The target is a metalloendopeptidase from Tylenchoidea.

Target sequence: MVGTSEKQLLIYGDICKKEAIRESLAVIEANSCFRFIPRDNQKDFIYFDMREGCFSFVGKVGGRQLLSLAAGCLNDYIIWHEVMHALGLEHEHQRPDRDRYIEIQWKNVEPGKEINFDKIKLTDVDIYHTYDYHSLMHYDGTAFGRIDKRSRKPMMTMRPKRDGIVLRDNLELTDLDIEKLQILSGCDSTRS

Starting minibinder sequence: MSKKDYVEITMVFNPEKNRMRLIYKKGGKKKSETFNFKAKTKEEAEELMEKLAKYFVKNELKK

Predicted complex (target, then binder):
Amino acid sequence: MVGTSEKQLLIYGDICKKEAIRESLAVIEANSCFRFIPRDNQKDFIYFDMREGCFSFVGKVGGRQLLSLAAGCLNDYIIWHEVMHALGLEHEHQRPDRDRYIEIQWKNVEPGKEINFDKIKLTDVDIYHTYDYHSLMHYDGTAFGRIDKRSRKPMMTMRPKRDGIVLRDNLELTDLDIEKLQILSGCDSTRS
Amino acid sequence: MSKKDYVEITMVFNPEKNRMRLIYKKGGKKKSETFNFKAKTKEEAEELMEKLAKYFVKNELKK
């Protein structure tokens, strides 16, 4: 996955035939230095297929790497989310520094779901600078919440520490998501 | 009709941290489950992800 100093190339297996997948990949290409090219004889490649469900590994795992997108997953935000995982991007709320930006409401977390708030080790800290409450990779504020008996809705599990922020389902690439993709793909993001 | 149901599975492939997060949409509402498992190879992990997705689609989304 590490490219040259100019552009980052990613290799995928058999030519993807679903227009929705190609259109979503094109948006990533237009906003980054990632390029998705058909596989020839490379040993490491992403294999897009329409299995049951949407699933992906996080980051490069070597060899053929399945990225499944069932018919119900052929929405741009789902495709971007899964591809961003394959490119190595993690969930924003699991950043080591997340506690500076959100407060976890542990008593509202459904028992057994606490591990979803375990922090992860960032492999490239330069791409995780500004915390993005609106990232496509950030969960909504009720993720993993117990059901409140009165309202019958999930309880808040994450409270943003900045006023005026509402943690909702995010369905678009943000400028910060794009910046992360640009840095990760090795575009000429000017360093001062 | 914005009620397209789906199942999403994301897995970090690390022997110590093998976890799957299952996200699904049913009736316009997003839900999630997390499972711990162990897989020694990428192929085992892929097989497990696909089996779980098939099971959930058959038994949860078709109800």
């Amino acid at each position: 996955m590490v490219g040259t100093s100019e552009k980052q190339l990613l290799i995928y297996g058999d030519i993807c035939k679903k227009e929705a997948i190609r259109e979503s990949l094109a948006v990533i290409e237009a906003n980054s230095c990632f390029r998705f090219i058909p596989r020839d004889n490379q040993k490491d490649f992403i294999y897009f297929d329409m299995r049951e469900g949407c699933f992906s590994f996080v980051g490069k795992v070597g060899g053929r790497q399945l990225l499944s997108l069932a018919a119900g997953c052929l929405n741009d935000y789902i495709i971007w989310h899964e591809v961003m995982h394959a490119l190595g991007l993690e969930h924003e709320h699991q950043r080591p520094d997340r506690d500076r930006y959100i407060e976890i409401q542990w008593k509202n977390v459904e028992p057994g779901k606490e591990i979803n708030f375990d922090k992860i080790k960032l492999t490239d800290v330069d791409i995780y600078h500004t915390y993005d409450y609106h990232s496509l990779m950030h969960y909504d504020g009720t993720a993993f919440g117990r059901i409140d008996k009165r309202s019958r809705k999930p309880m808040m599990t994450m409270r943003p520490k900045r006023d005026g922020i509402v943690l909702r389902d995010n369905l678009e690439l943000t400028d910060l998501d794009i910046e992360k993709l640009q840095i990760l793909s090795g575009c000429d993001s000017t360093r001062s | 009709m914005s009620k397209k149901d789906y199942v999403e599975i994301t897995m970090v492939f690390n022997p110590e941290k093998n976890r799957m997060r299952l996200i699904y949409k049913k009736g316009g509402k997003k839900k999630s489950e997390t499972f711990n498992f162990k897989a020694k190879t990428k192929e085992e992990a892929e097989e497990l992800m696909e089996k779980l997705a098939k099971y959930f689609v058959k038994n949860e989304l078709k109800k």

All structures and binding outcomes described here were predicted computationally, and none was measured in an assay.

## Mutant 1

Ile9→Val/Glu50→Leu greatly reduced predicted binding relative to the starting design, which remained the baseline. Binder Ile9, in the first strand, had made backbone hydrogen bonds with target Cys54 and Ser56. Glu50, in the binder's helix, had rested against target Phe55 and formed a salt bridge with Arg51. The mutant could not be placed reliably, and neither change could be blamed individually.

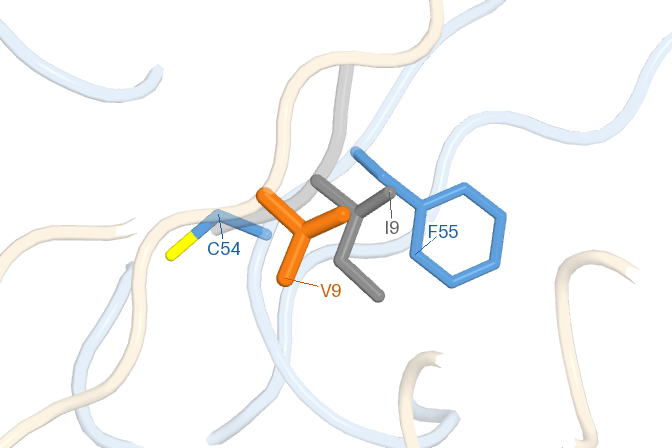
Ile9→Val near target Cys54 and Phe55, with the old side chain gray, the new one orange and target residues blue. In every panel, a dashed line is a polar contact in that particular model; the discussion ignores those that don't recur across predictions.

## Mutant 2

With Glu50→Tyr/Ala53→Val, predicted affinity fell sharply. Tyrosine could not keep the salt bridge to target Arg51, and valine added bulk where the binder's helix had only grazed target Glu52 and Gly53. Either might have mattered, but the binding mode was too uncertain to tell.

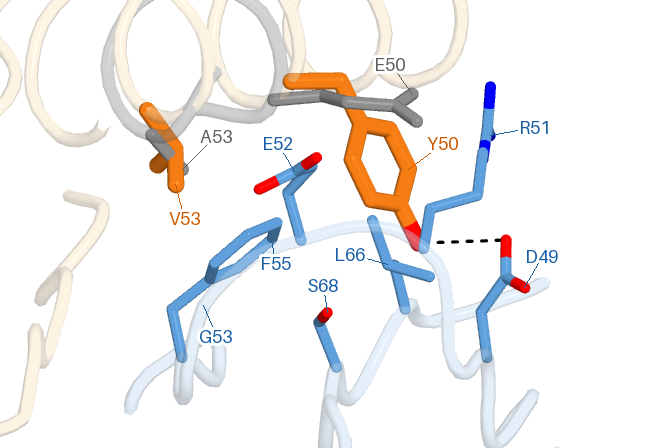
Glu50→Tyr/Ala53→Val beside target Arg51, Glu52, Gly53 and Phe55.

## Mutant 3

The Ala45→Lys mutant was expected to be a weaker binder than the baseline. The small alanine in the binder's helix had sat against target Phe57. No dependable pose emerged, but a long, charged side chain probably fitted poorly against that aromatic ring.

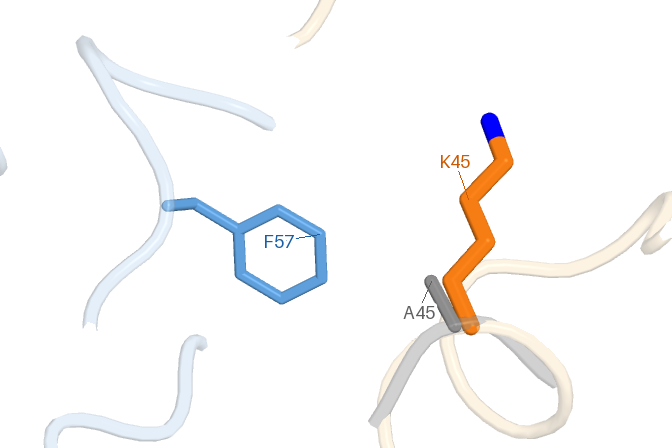
Ala45→Lys next to target Phe57.

## Mutant 4

Lys42→Arg made predicted affinity much lower. From the binder's helix, lysine had contacted target Phe57 and Val61 and hydrogen-bonded to the backbone of Gly62 and Arg64. Since the charge was preserved, arginine's broader tip may have been the problem, though there was no trustworthy complex to confirm this.

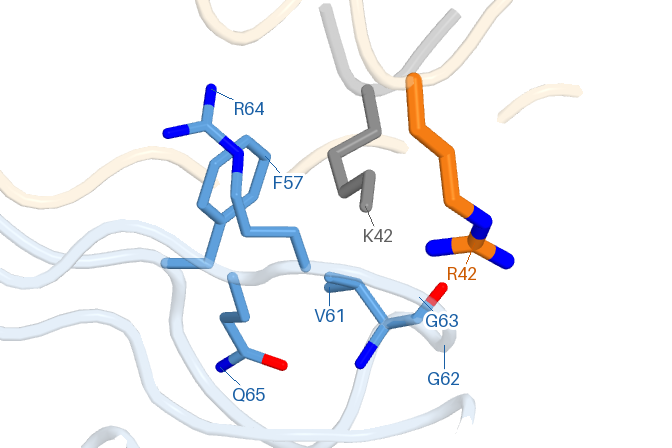
Lys42→Arg among target Phe57, Val61, Gly62 and Arg64.

## Mutant 5

Tyr6→His/Ile9→Val/Glu50→Leu was predicted to bind more weakly than the baseline. It repeated the changes of mutant 1 and put a smaller, more polar ring where binder Tyr6 had touched target Gly72 and Ile78. The loss was milder than in mutant 1, but the uncertain placement offered no explanation.

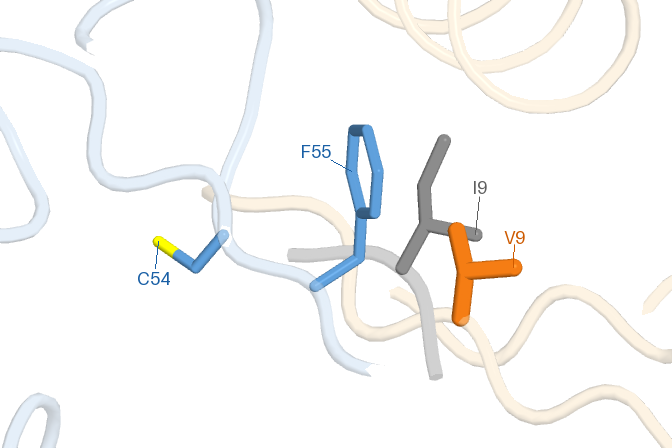
Ile9→Val alongside target Cys54 and Phe55.

## Mutant 6

Ser32→Arg improved predicted binding and became the baseline. Serine, in the binder's third strand, had touched target Phe144 and made a backbone hydrogen bond to Lys113. Arginine kept both, reached target Tyr139 and Ala143, and formed salt bridges with Asp140 and Asp169. The gain plausibly came from covering more of this aromatic patch, pairing with its acidic neighbours, or both.

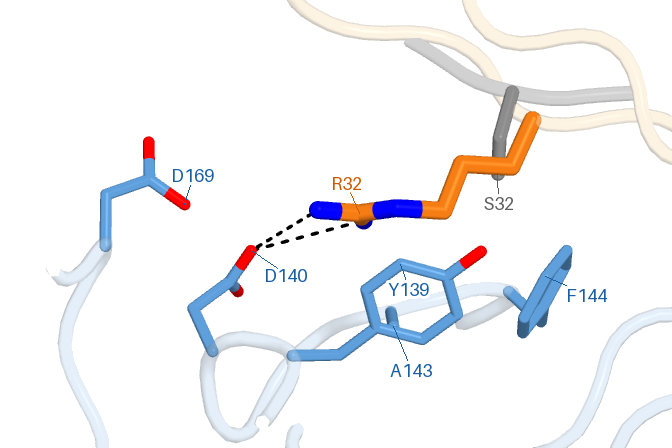
Ser32→Arg with target Tyr139, Asp140, Ala143, Phe144 and Asp169.

## Mutant 7

After Glu8→Asp/Arg32→Tyr, predicted binding was essentially unchanged, so the baseline stood. Binder Asp8 lost glutamate's packing against target Cys54 and Glu82 and its hydrogen bond to His81, while staying near Glu82's negative charge. Binder Tyr32 still covered the aromatic patch, but exchanged the salt bridges for a hydrogen bond to target Asp140. Those bridges therefore seemed dispensable, unless the two changes offset each other.

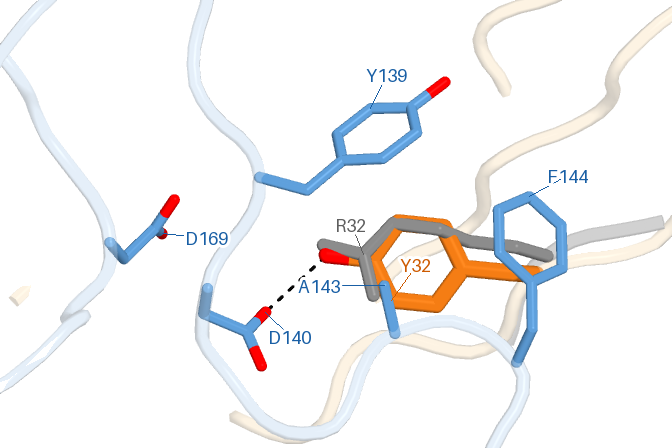
Arg32→Tyr beside target Tyr139, Asp140, Ala143 and Phe144.

## Mutant 8

Predicted affinity fell steeply with Thr10→Asn/Phe13→Ala. In the binder's first strand, threonine had leaned on target His85 and phenylalanine on target Phe57. Losing either a strand-favoring residue or an aromatic contact could have been costly, but the mutant had no reliable pose to examine.

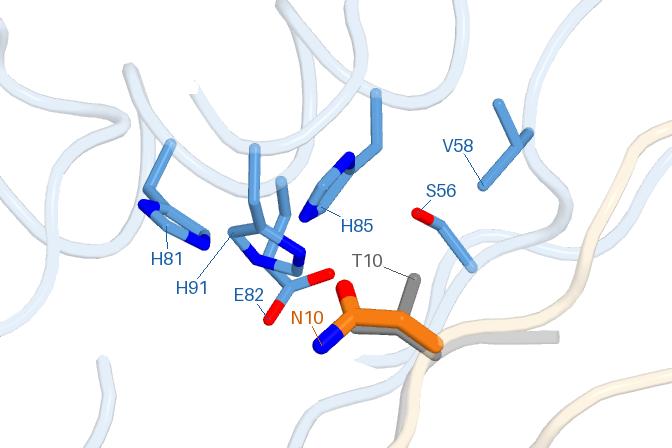
Thr10→Asn near target Ser56, Val58, Glu82 and His85.

## Mutant 9

Lys54→Glu left predicted affinity about the same and was not kept. Both side chains lay against target Glu52 from the binder's helix. Tolerance of the reversal suggested that charge mattered little at this contact.

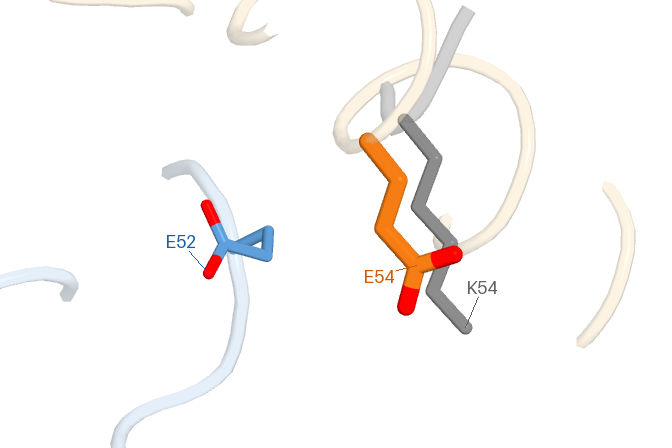
Lys54→Glu next to target Glu52.

## Mutant 10

Phe13→Leu/Val57→Thr reduced predicted binding. Binder Leu13 still met target Phe57, while Thr57, in the binder's helix, lost valine's faint contact with target Gly53. Binder Thr34 also parted from target Ile115. An aromatic ring may have suited position 13 better, but that change was not tested alone.

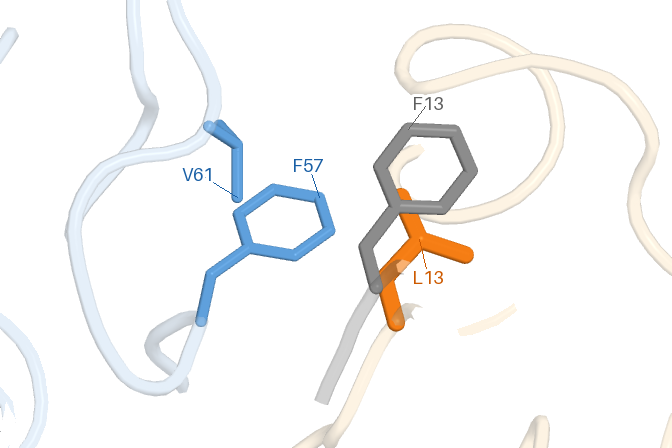
Phe13→Leu beside target Phe57 and Val61.

## Mutant 11

Glu8→Asp/Met11→Gly was predicted to bind far more tightly, and both changes entered the baseline. Binder Asp8 again gave up contacts with target Cys54, His81 and Glu82, though it remained near Glu82's like charge. Binder Gly11 kept the backbone hydrogen bonds to target Ser56 and Val58. Its old side-chain contact with target Phe57 disappeared, and binder Met20 now met that ring. Smaller side chains may have let the strand settle more comfortably, but neither change could be credited alone.

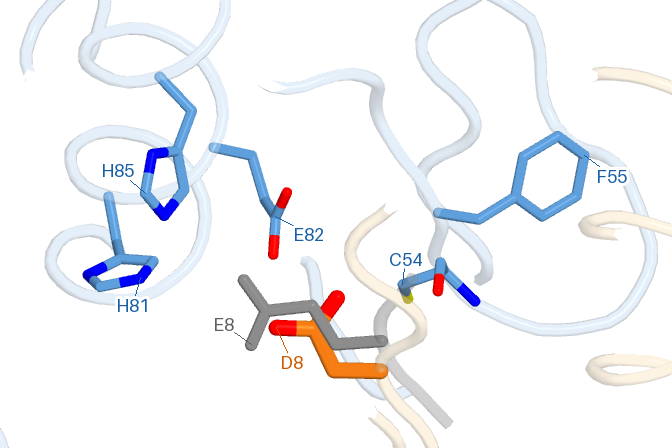
Glu8→Asp among target Cys54, His81, Glu82 and His85.

## Mutant 12

Val12→Tyr/Glu50→Val left predicted binding roughly level with the new baseline and was not adopted. Binder Tyr12 kept valine's contact with target Val58 and added a hydrogen bond to His91. Binder Val50 stayed on target Phe55 but lost the Arg51 salt bridge, and binder Lys42 came off target Phe57. Gains and losses may have cancelled.

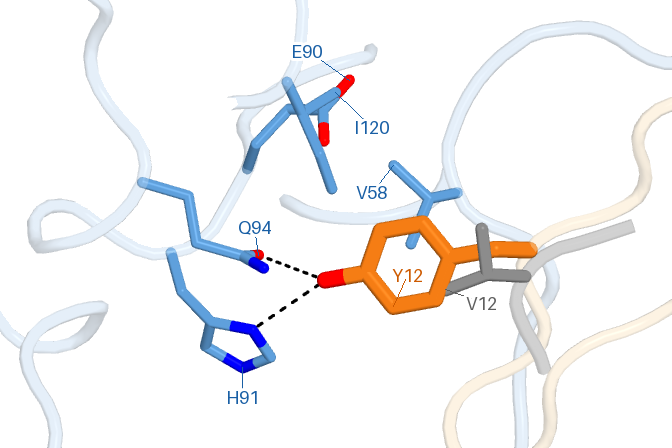
Val12→Tyr near target Val58, His91 and Gln94.

## Mutant 13

Predicted affinity rose with Val12→Tyr/Met20→Val/Arg32→Leu, which became the baseline. Binder Tyr12 gained hydrogen bonds to target His91 and Gln94, while Val20, in the binder's second strand, kept only a trace of methionine's contact with target Phe57. Binder Leu32 gave up the salt bridges but covered target Tyr139, Ala143 and Phe144, again suggesting that nonpolar packing could suffice there. Contacts also appeared elsewhere, including binder Lys3 with target Leu171 and binder Lys30 with target Pro154. The share due to each change was unresolved.

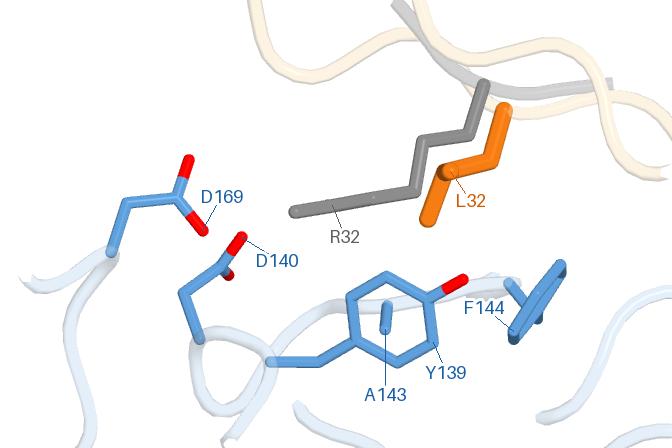
Arg32→Leu with target Tyr139, Ala143 and Phe144.

## Mutant 14

Lys30→Tyr/Lys42→Gln was expected to be a much weaker binder. Lys30, in a binder loop, had touched target Pro154, while binder Lys42 had lain across target Phe57 and Val61 and hydrogen-bonded to the Arg64 backbone. No convincing bound arrangement was found. The result fitted the preference for Lys42 seen in mutant 4, although the loop change may have contributed.

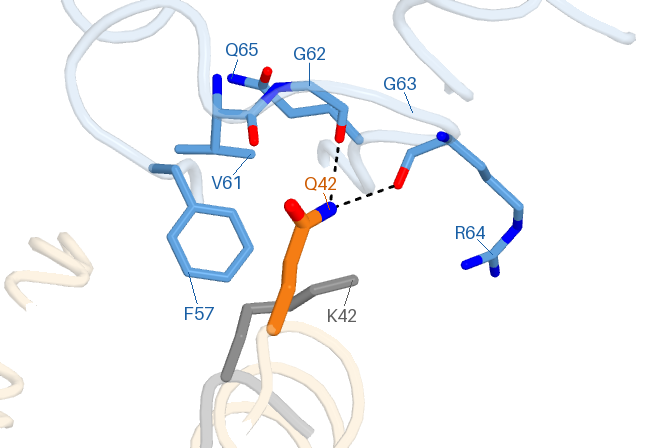
Lys42→Gln near target Phe57, Val61 and Arg64.

## Mutant 15

For Tyr6→Gln/Val7→Leu/Met49→Gln, predicted affinity was far lower. Binder Tyr6 had contacted target Cys54 and Ile78, and binder Val7 had paired with the Cys54 backbone. Met49, in the binder's helix, had covered target Phe55, Ser56 and Phe57. Polar glutamines plausibly suited these largely nonpolar surfaces poorly, but the pose was uncertain and the changes could not be separated.

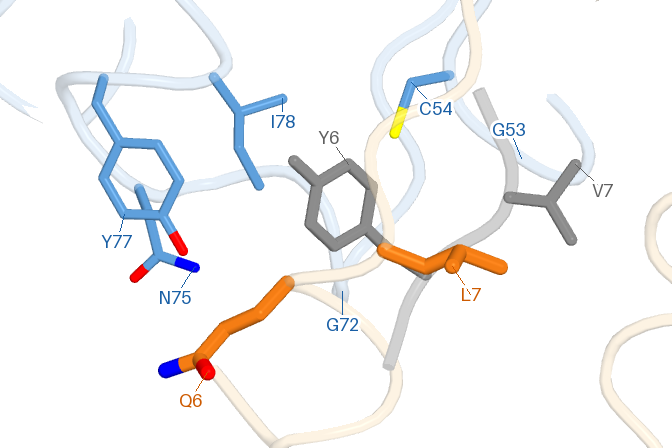
Tyr6→Gln/Val7→Leu, overlaid on the baseline's pose, near target Cys54, Gly72 and Ile78.

## Mutant 16

Ile23→Ala strongly reduced predicted binding and was not retained. Isoleucine, in the binder's second strand, had pressed against target Phe144, whereas alanine only brushed Tyr139. The binder also lost its contacts with target Leu171 and Pro154 and its hydrogen bond to Gln94. The larger hydrophobic side chain thus probably helped seat the binder as a whole.

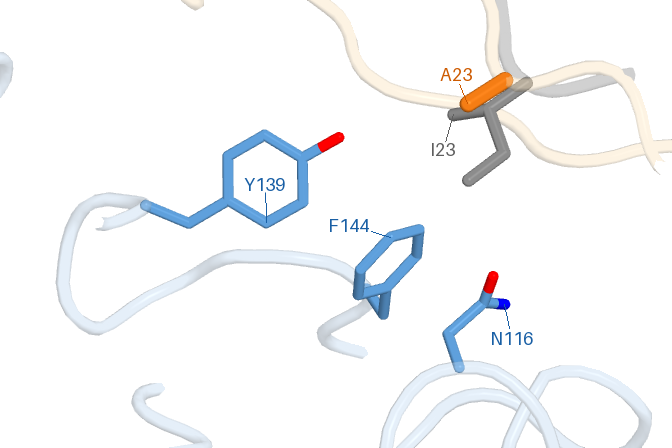
Ile23→Ala beside target Asn116, Tyr139 and Phe144.

## Overall best design

Mutant 13 was the best design, with far higher predicted affinity than the start, from which it differed by Glu8→Asp/Met11→Gly/Val12→Tyr/Met20→Val/Ser32→Leu.

Final sequence: MSKKDYVDITGYFNPEKNRVRLIYKKGGKKKLETFNFKAKTKEEAEELMEKLAKYFVKNELKK

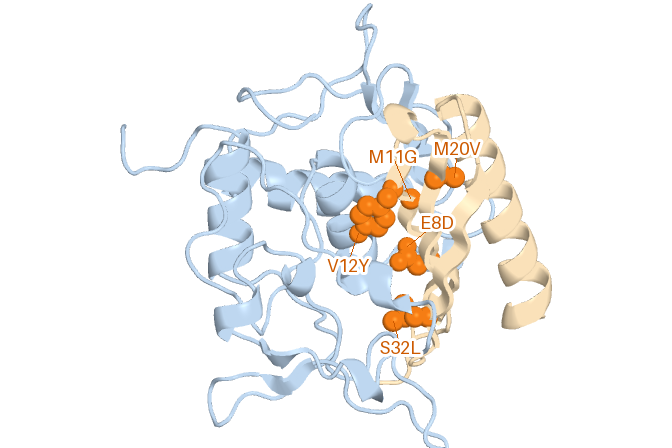
The final complex, with the target pale blue, the binder pale orange and side chains that differ from the start as orange spheres.

## What the predictions favored

The predictions favored a binder strand pairing through positions 7, 9 and 11 with the backbone of target Cys54, Ser56 and Val58. The largest gain came with shorter residues at binder positions 8 and 11 together, Asp and Gly. The best design also used Tyr12 to reach target His91 and Gln94.

Two aromatic surfaces carried much of the modelled interface. Target Phe55 and Phe57 were covered chiefly by the binder's aromatic Phe13, small Ala45, nonpolar Met49 and Lys42, with binder Glu46 also bridging to target Arg64. The patch around target Phe144 favored hydrophobic bulk at binder position 23 and something larger than serine at 32, not necessarily charged.

The single changes to avoid were arginine at binder position 42, lysine at 45 and alanine at 23. Combinations replacing binder Tyr6, Ile9, Phe13 or Met49 also lowered predicted affinity, though individual blame was uncertain. Charge at binder position 54 mattered little, and losing Glu50 was tolerated in one combination but never accompanied a predicted gain.